The target is a bacterial type II toxin-antitoxin system toxin of the PemK/MazF family: MTTEPGQVYLVDLGLAAKIRPMVVVSRKDANAPRALAVCAPMTTASRGSRYEIPVGRPGFLREQSFVNLQGLQSIQYHELKRMIGRLPDKEMQEVRRGLEWVFGLAGAKA

The starting binder is an antibody Fv: VH: QVQLVQSGAEVKKPGSSVKVSCKASGGTFTKSDAHWVRQAPGQGLEWIGRIYPKDDATNYNQKFKGRATITADKSTSTAYMELSSLRSEDTAVYYCARDPEFINLFLPYWGQGTLVTVSS VL: QIQLTQSPSSLSASVGDRVTITCSASSSVANIYWYQQKPGKAPKAWIYYTSDLASGVPSRFSGSGSGTDYTLTISSLQPEDFATYYCQQYNELPLTFGGGTKVEIK

The two are predicted to dock like this:
């Protein structure tokens, strides 16, 4: 399995966890050393912070949605249950800019 | 299991408006989107828009440029689609459809269709 | 918006034939959904999530694909399979359908 940035999966983290949509933010790598993808959860609950990247109401989601970069985590490939959508390149550019800010990285033109 | 029953066929003159209803039974009316799709005679399927009855949020196909208005009445579990400034090319069967309660990924539930004929 | 191009637009086949219908998206989508429609009837959900058969759909139907290129296959065509088949994407708004493929008896 090889994931690509922008893919949105339903993720099941176990018995107590709610199934939730998460977007892959890690690079595509056919030679990745582990069966893991770095993902951020999608939420409808925004606090208006720079951590929540708005993505509107895409076809595959019912409500105005945000990518919550504060919830960034690694996800095992077997926990990626079903791909439900793919964020367009425009929204993924904003997600990547948000990650640069989260990690304190200097963007080329930030 | 969701069942969708639509209002009856209508004959309209150009420039008028039509309002088609779609009553849902089964399932939970507020937990999924209601969609409107039309099919002109001998042609394919065209999405008009959707409404999420929980908060009345809507999305429209830009092709209809504000001519389409989609509403929902939670008390009667009924969705409506109104199309104004009718033209002859609006002659079509208008379907309501609903997606599943959990996810927005296909349209398993369809109404029987409502034929709207626009003629002078 | 994402355009879906179905091919062929129509085909004639005999009972027992293997039939393949293609759906090509103008940009990558997560899944393609298929509907069967018979004359005078509403579309019926047929295949969802690219490859999952809807309830009551015979196992001779299958779906596959990824990215931009998707197929619906009927392994051994039966008389009740003569219909028009539409693909649909749910990735981006507006939701769009392919132009349809009419499957007719030869």
């Amino acid at each position: 399995m090889t994931t690509e940035p922008g893919q949105v999966y339903l993720v099941d983290l176990g018995l107590a966890a709610k199934i939730r949509p998460m977007v892959v933010v890690s690079r595509k790598d056919a030679n990745a050393p582990r069966a893991l993808a770095v993902c951020a959860p999608m939420t409808t609950a925004s606090r208006g912070s720079r951590y929540e990247i708005p993505v509107g109401r895409p076809g595959f989601l019912r409500e105005q949605s945000f990518v919550n970069l504060q919830g960034l985590q690694s996800i095992q490939y077997h926990e990626l249950k079903r791909m439900i959508g793919r964020l367009p390149d425009k929204e993924m550019q904003e997600v990547r800019r948000g990650l640069e800010w989260v990690f304190g990285l200097a963007g080329a033109k930030a | 299991q969701v069942q969708l029953v639509q209002s009856g066929a209508e004959v309209k003159k150009p420039g008028s408006s039509v309002k088609v209803s779609c009553k849902a039974s089964g399932g939970t009316f507020t937990k999924s989107d209601a969609h409107w799709v039309r099919q002109a005679p001998g042609q394919g399927l065209e999405w008009i828009g959707r409404i999420y009855p929980k908060d009345d949020a809507t999305n429209y196909n830009q092709k209809f440029k504000g001519r389409a208005t989609i509403t929902a009445d939670k008390s009667t579990s009924t969705a409506y689609m109104e199309l104004s400034s009718l033209r002859s090319e609006d002659t079509a069967v208008y379907y309501c459809a609903r997606d599943p309660e959990f996810i927005n990924l296909f349209l398993p539930y369809w109404g029987q269709g409502t034929l709207v004929t626009v003629s002078s | 918006q994402i355009q879906l191009t179905q091919s062929p637009s129509s085909l004639s086949a005999s009972v027992g034939d293997r039939v393949t219908i293609t759906c090509s998206a103008s940009s990558s989508v997560a899944n393609i959904y298929w509907y069967q429609q018979k004359p005078g009837k509403a579309p019926k959900a047929w295949i969802y999530y690219t490859s999952d058969l809807a309830s009551g759909v015979p196992s001779r139907f299958s779906g596959s694909g990824s990215g931009t290129d998707y197929t619906l296959t009927i392994s051994s065509l039966q008389p009740e399979d003569f219909a028009t088949y539409y693909c649909q994407q749910y990735n981006e708004l507006p939701l769009t359908f392919g132009g349809g493929t009419k499957v007719e008896i030869k």

The site combines a loop, target R57 to E63, with strands carrying target L10 and R82 to R86. The antibody's heavy chain (HC) mainly meets the loop, while its light chain (LC) spans loop and strand. Numbering runs sequentially along each chain, and residues without an HC or LC label belong to the target. All structures and binding outcomes here are computed rather than measured.

## Design 1

What happens if the starting design takes HC N59D and HC P100W?

Prediction: The effect is strongly negative. Originally, HC N59 hydrogen-bonds to target R57, and the HC P100 backbone to R62. The variant cannot be placed reliably on the target, so its contacts are unknown, and neither swap can be blamed alone.

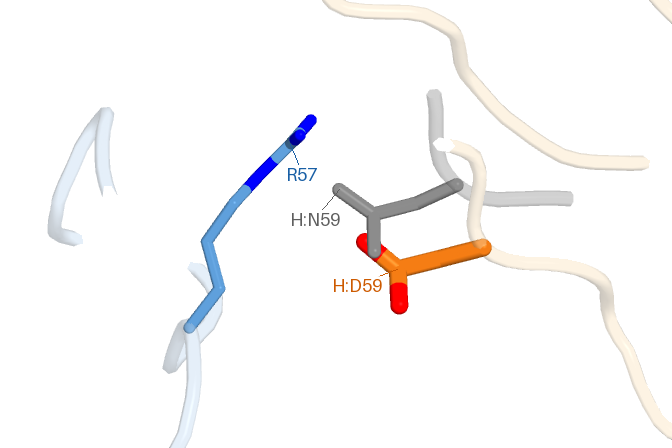
HC N59D beside target R57, with the old side chain gray, the new one orange and the target blue. These views use one predicted model apiece and draw its polar contacts as dashes; some don't hold up in repeat predictions, and the text doesn't count them.

## Design 2

How about HC Y52F together with LC N91W?

Prediction: This design greatly underperforms the start in silico. HC Y52 normally rests against target R62 and E63, while LC N91 hydrogen-bonds to the R86 backbone. Both swaps remove polar groups, but no dependable structure shows which matters.

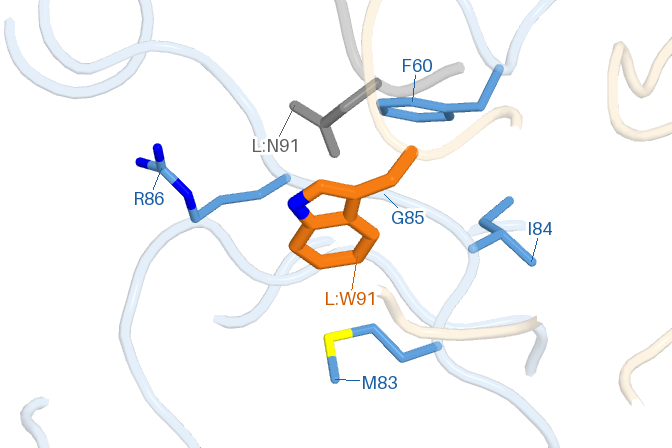
LC N91W with target F60 and M83 to R86.

## Design 3

What does LC L93H do in CDR-L3?

Prediction: The effect is positive, making this the best design so far. Histidine keeps leucine's contact with target G59 and adds a hydrogen bond to the R57 backbone. Meanwhile, R57 trades its salt bridge with HC D33 for one with HC D55, and HC R50 loses bonds to the P58 and G59 backbone. Amid this rearrangement, the new bond need not be the cause.

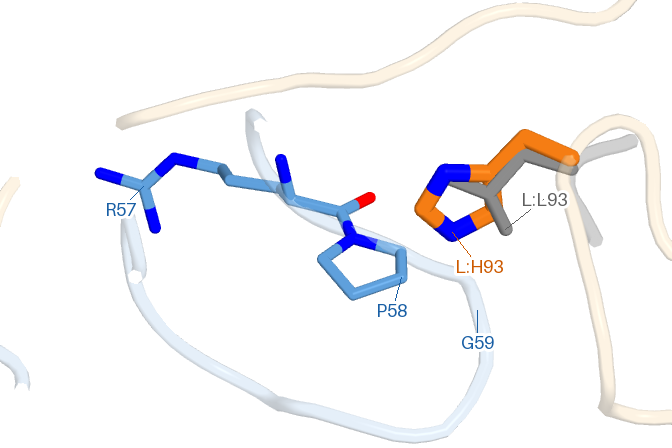
LC L93H beside target R57, P58 and G59.

## Design 4

With LC H93 carried forward, how do LC Y49W and LC E92H fare?

Prediction: The pair is computed to be very unfavorable. Tryptophan lies against target R82 and I84 as tyrosine did, and LC position 92 stays peripheral. LC S28 and LC N91 lose packing against R86, while HC N104 gains loop contacts. These mixed changes do not clearly explain the drop.

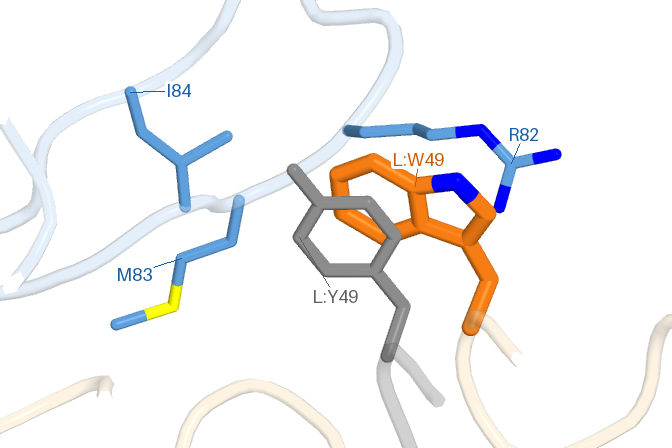
LC Y49W beside target R82, M83 and I84.

## Design 5

Does reversing a charge with HC K31D matter?

Prediction: The swap is predicted to be harmful. Either side chain only grazes target R62, so aspartate gains no salt bridge. HC L105 loses contact with L61, but the cause of the decline remains unclear.

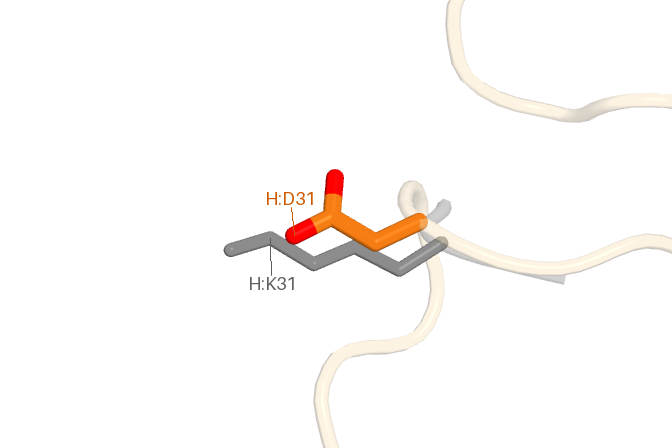
HC K31D, with no target residue near enough to be drawn.

## Design 6

What follows from shrinking CDR-H3 side chains with HC F102G and HC I103V?

Prediction: The design outperforms the best so far in silico, and both swaps are kept. Glycine preserves the backbone hydrogen bond to target R62, which needs no ring, and valine still reaches L10. Less bulk or more flexibility may ease the fit, although the swaps are not tested separately.

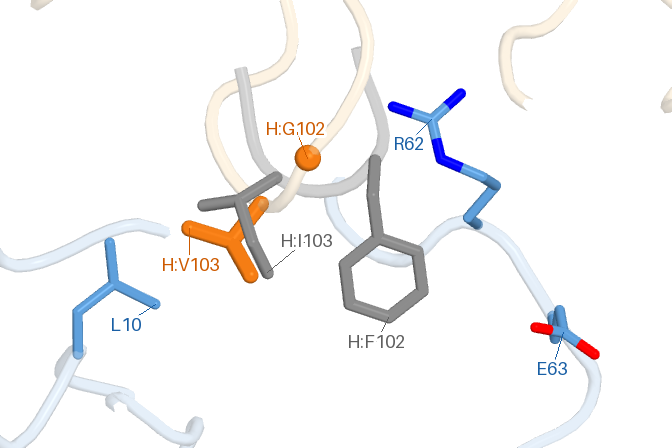
HC F102G and HC I103V with target L10, R62 and E63.

## Design 7

What if LC H93L now restores leucine?

Prediction: The effect is about neutral, and histidine stays. Leucine still touches target G59 but cannot hydrogen-bond to the R57 backbone. HC R50 picks up backbone bonds to R57, P58 and G59, which may compensate.

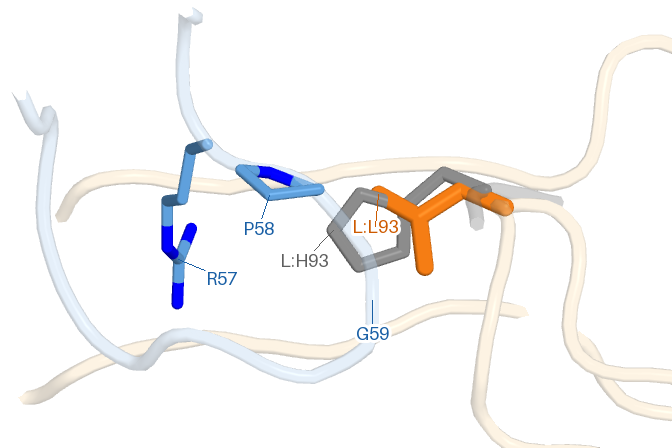
LC H93L beside target R57, P58 and G59.

## Design 8

How does the interface respond to LC V29E with LC D52T?

Prediction: The computed result is highly unfavorable. LC D52 forms a salt bridge with target R82, which neutral threonine cannot replace. LC V29 only brushes R86, and glutamate there finds no lasting partner. Losing the charge pair is a plausible cause, though either swap could contribute.

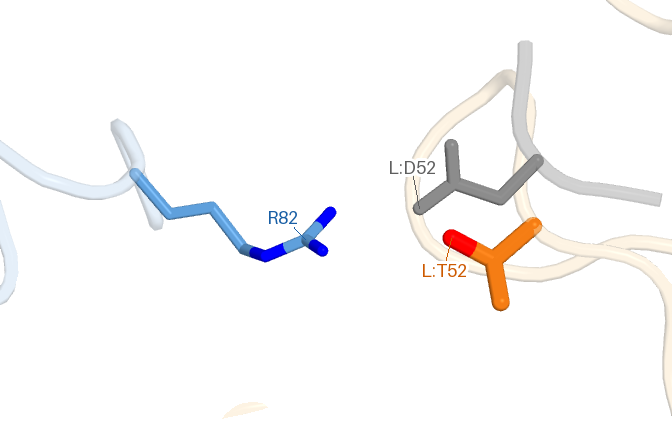
LC D52T beside target R82.

## Design 9

What comes of pairing HC K31Y with LC Y49G?

Prediction: The design underperforms by a wide margin in silico. HC K31 hardly meets target R62, whereas LC Y49 covers R82 and I84, a surface glycine cannot supply. That loss may matter, but this double swap yields no trustworthy complex to inspect.

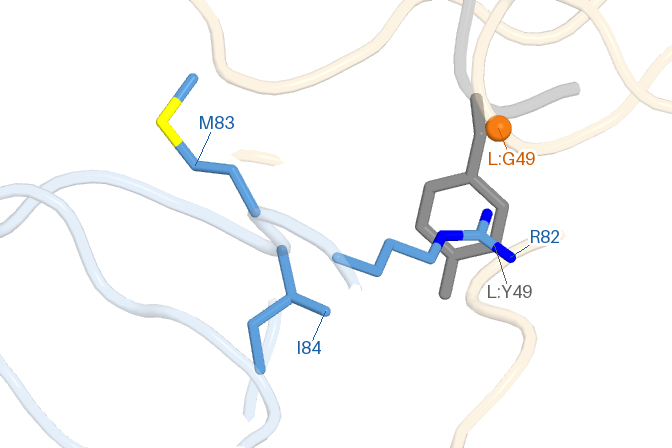
LC Y49G beside target R82, M83 and I84.

## Design 10

And LC N31Y combined with LC H93L?

Prediction: The effect is sharply negative. Beforehand, LC N31 hydrogen-bonds to the target backbone at M83, and LC H93 at R57. Afterward, the binding arrangement is uncertain. Since LC H93L alone is harmless in this same background, suspicion falls on replacing the small amide of LC N31 with a bulky ring.

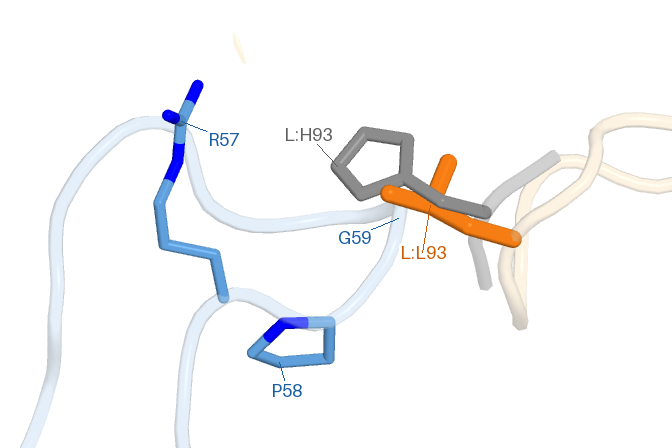
LC H93L with target R57, P58 and G59.

## Design 11

How does LC Y90R fare against this arginine-rich site?

Prediction: The swap is computed to be favorable and joins the best design so far. Tyrosine leans on target G59, whereas arginine hydrogen-bonds to its backbone, and the main-chain bond to F60 persists. A long hydrogen-bond donor may suit this loop. Elsewhere, LC N91 regains packing against R86, and HC D99 loses its salt bridge with R62.

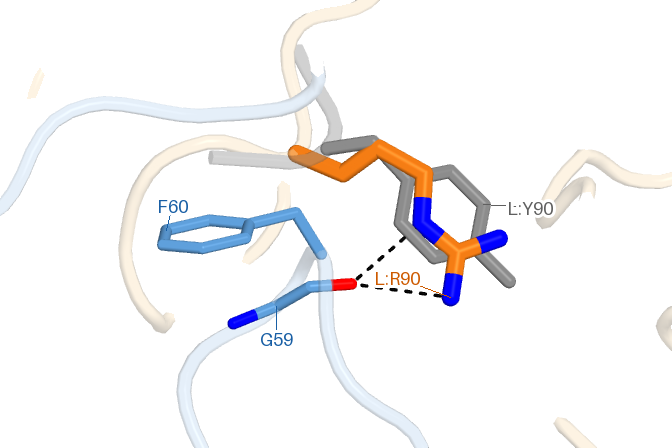
LC Y90R beside target G59 and F60.

## Design 12

What does LC R90H do at the same position?

Prediction: Histidine underperforms arginine in silico. It makes the same bonds to target G59 and F60, so those alone cannot explain arginine's advantage. The difference may lie nearby: HC D33 loses its salt bridge with R57 and HC R50 its bond to L61, although R62 gains partners.

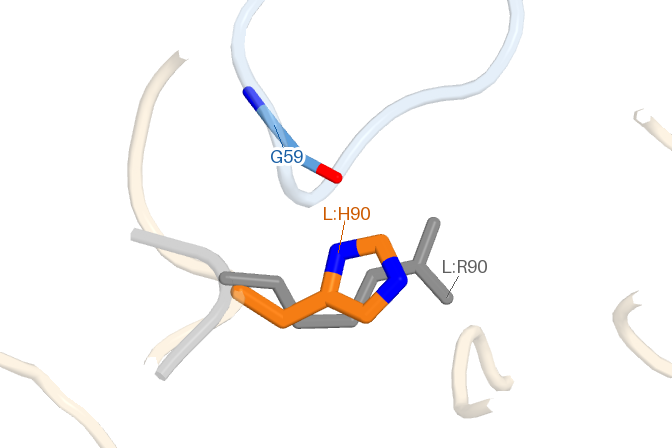
LC R90H beside target G59.

## Design 13

With LC R90 retained, what is the effect of LC H93L?

Prediction: The swap is predicted to be harmless but no real gain, so histidine remains. Here histidine touches target P58 and G59 without its earlier hydrogen bond. Leucine keeps the G59 contact, which appears sufficient in this setting.

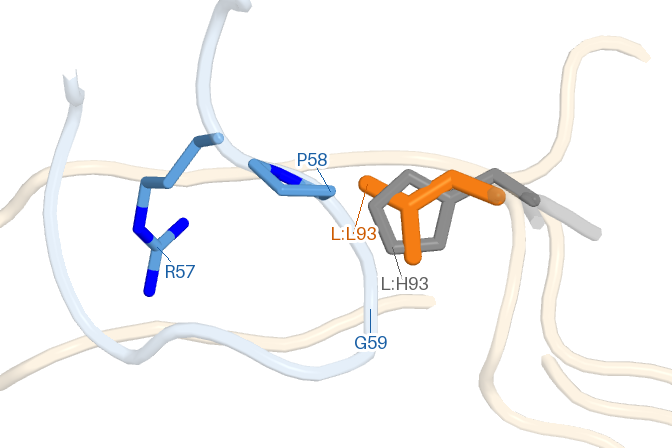
LC H93L near target R57, P58 and G59.

## Design 14

What happens when HC R50W puts an aromatic ring in CDR-H2?

Prediction: The effect is large and negative. HC R50 sits near the like charge of target R57, yet hydrogen-bonds to the G59 and L61 backbone. Tryptophan keeps the packing against R57 and forfeits those bonds, which seem to outweigh any relief from repulsion.

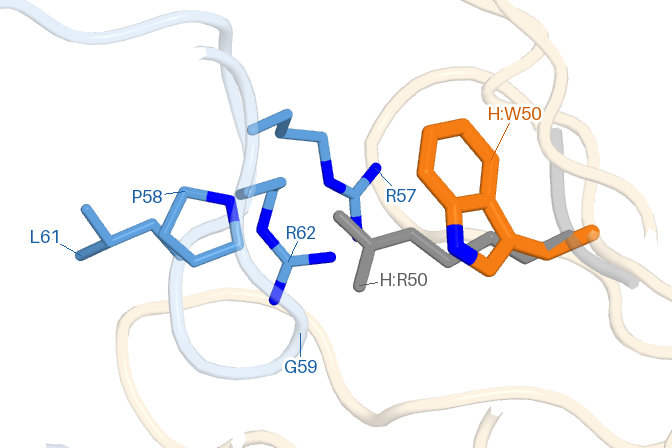
HC R50W with target R57, P58, G59, L61 and R62.

## Design 15

How do HC Y52R and LC R90Y perform together?

Prediction: The combination is computed to be unfavorable. HC R52 keeps tyrosine's packing, adding a salt bridge with target E63 and a bond to the R62 backbone. LC Y90 gives up the hydrogen bond to G59. Design 11 suggests that this reversal carries a cost, leaving the effect of HC Y52R alone unknown.

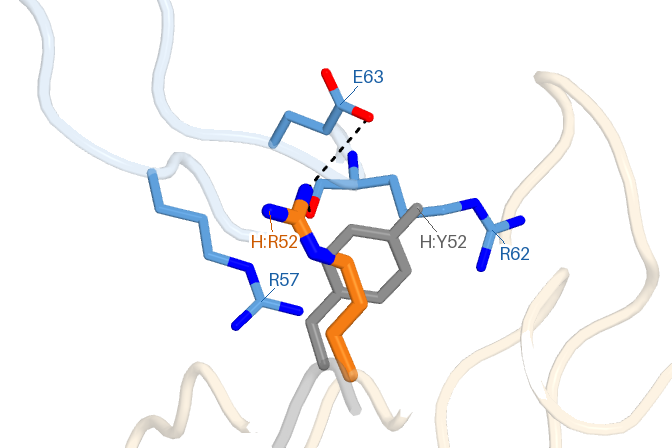
HC Y52R with target R57, R62 and E63.

## Design 16

Does lengthening an acid with HC D33E change anything?

Prediction: The result is essentially unchanged, and aspartate stays. Both acids form a salt bridge with target R57, and glutamate also rests against R62. Either length seems to serve.

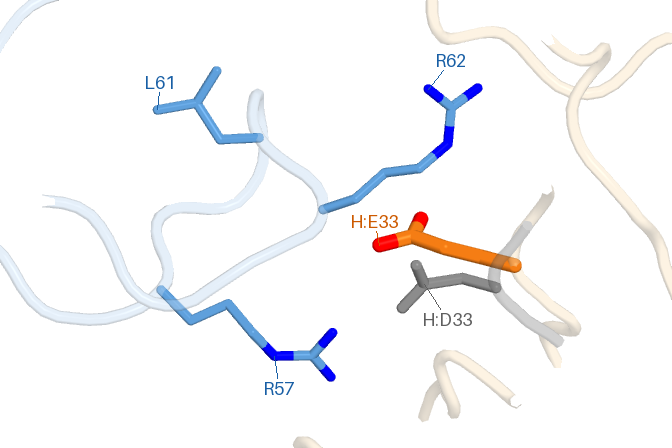
HC D33E with target R57, L61 and R62.

## What the target wants

Design 11 is the best overall and far outperforms the start in silico. It carries HC F102G, HC I103V, LC Y90R and LC L93H: VH: QVQLVQSGAEVKKPGSSVKVSCKASGGTFTKSDAHWVRQAPGQGLEWIGRIYPKDDATNYNQKFKGRATITADKSTSTAYMELSSLRSEDTAVYYCARDPEGVNLFLPYWGQGTLVTVSS VL: QIQLTQSPSSLSASVGDRVTITCSASSSVANIYWYQQKPGKAPKAWIYYTSDLASGVPSRFSGSGSGTDYTLTISSLQPEDFATYYCQQRNEHPLTFGGGTKVEIK

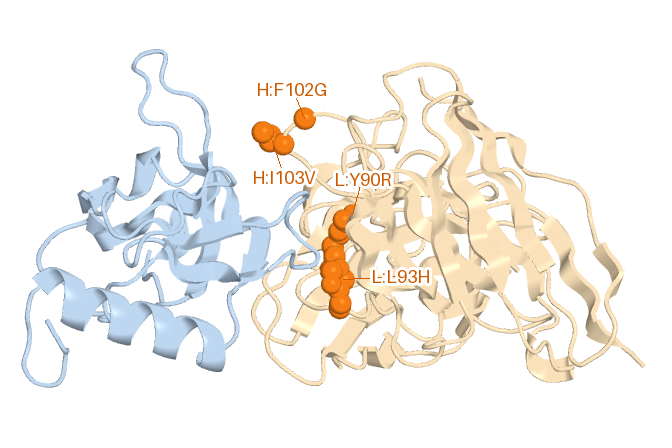
The final complex, with the target pale blue, the binder pale orange and side chains that differ from the start as orange spheres.

Along the target loop, the predictions favor side chains that donate hydrogen bonds to the backbone, especially HC R50 and LC R90, despite the site's positive charge. Either acid at HC 33 pairs with target R57. Glycine at HC 102 and valine at HC 103 are favored together, with valine meeting L10. At LC 93, histidine helps initially, but leucine does about as well in later backgrounds.

Along the strand, the predictions favor keeping small amides at LC N31 and LC N91 for backbone bonds, LC Y49 against R82 and I84, and LC D52 opposite R82. These preferences are less certain because they come from paired swaps.

The single swaps predicted to be worth avoiding are HC R50W, HC K31D and LC R90H. Added aromatic bulk also calls for caution, since every design that introduces tryptophan is computed to fare far worse.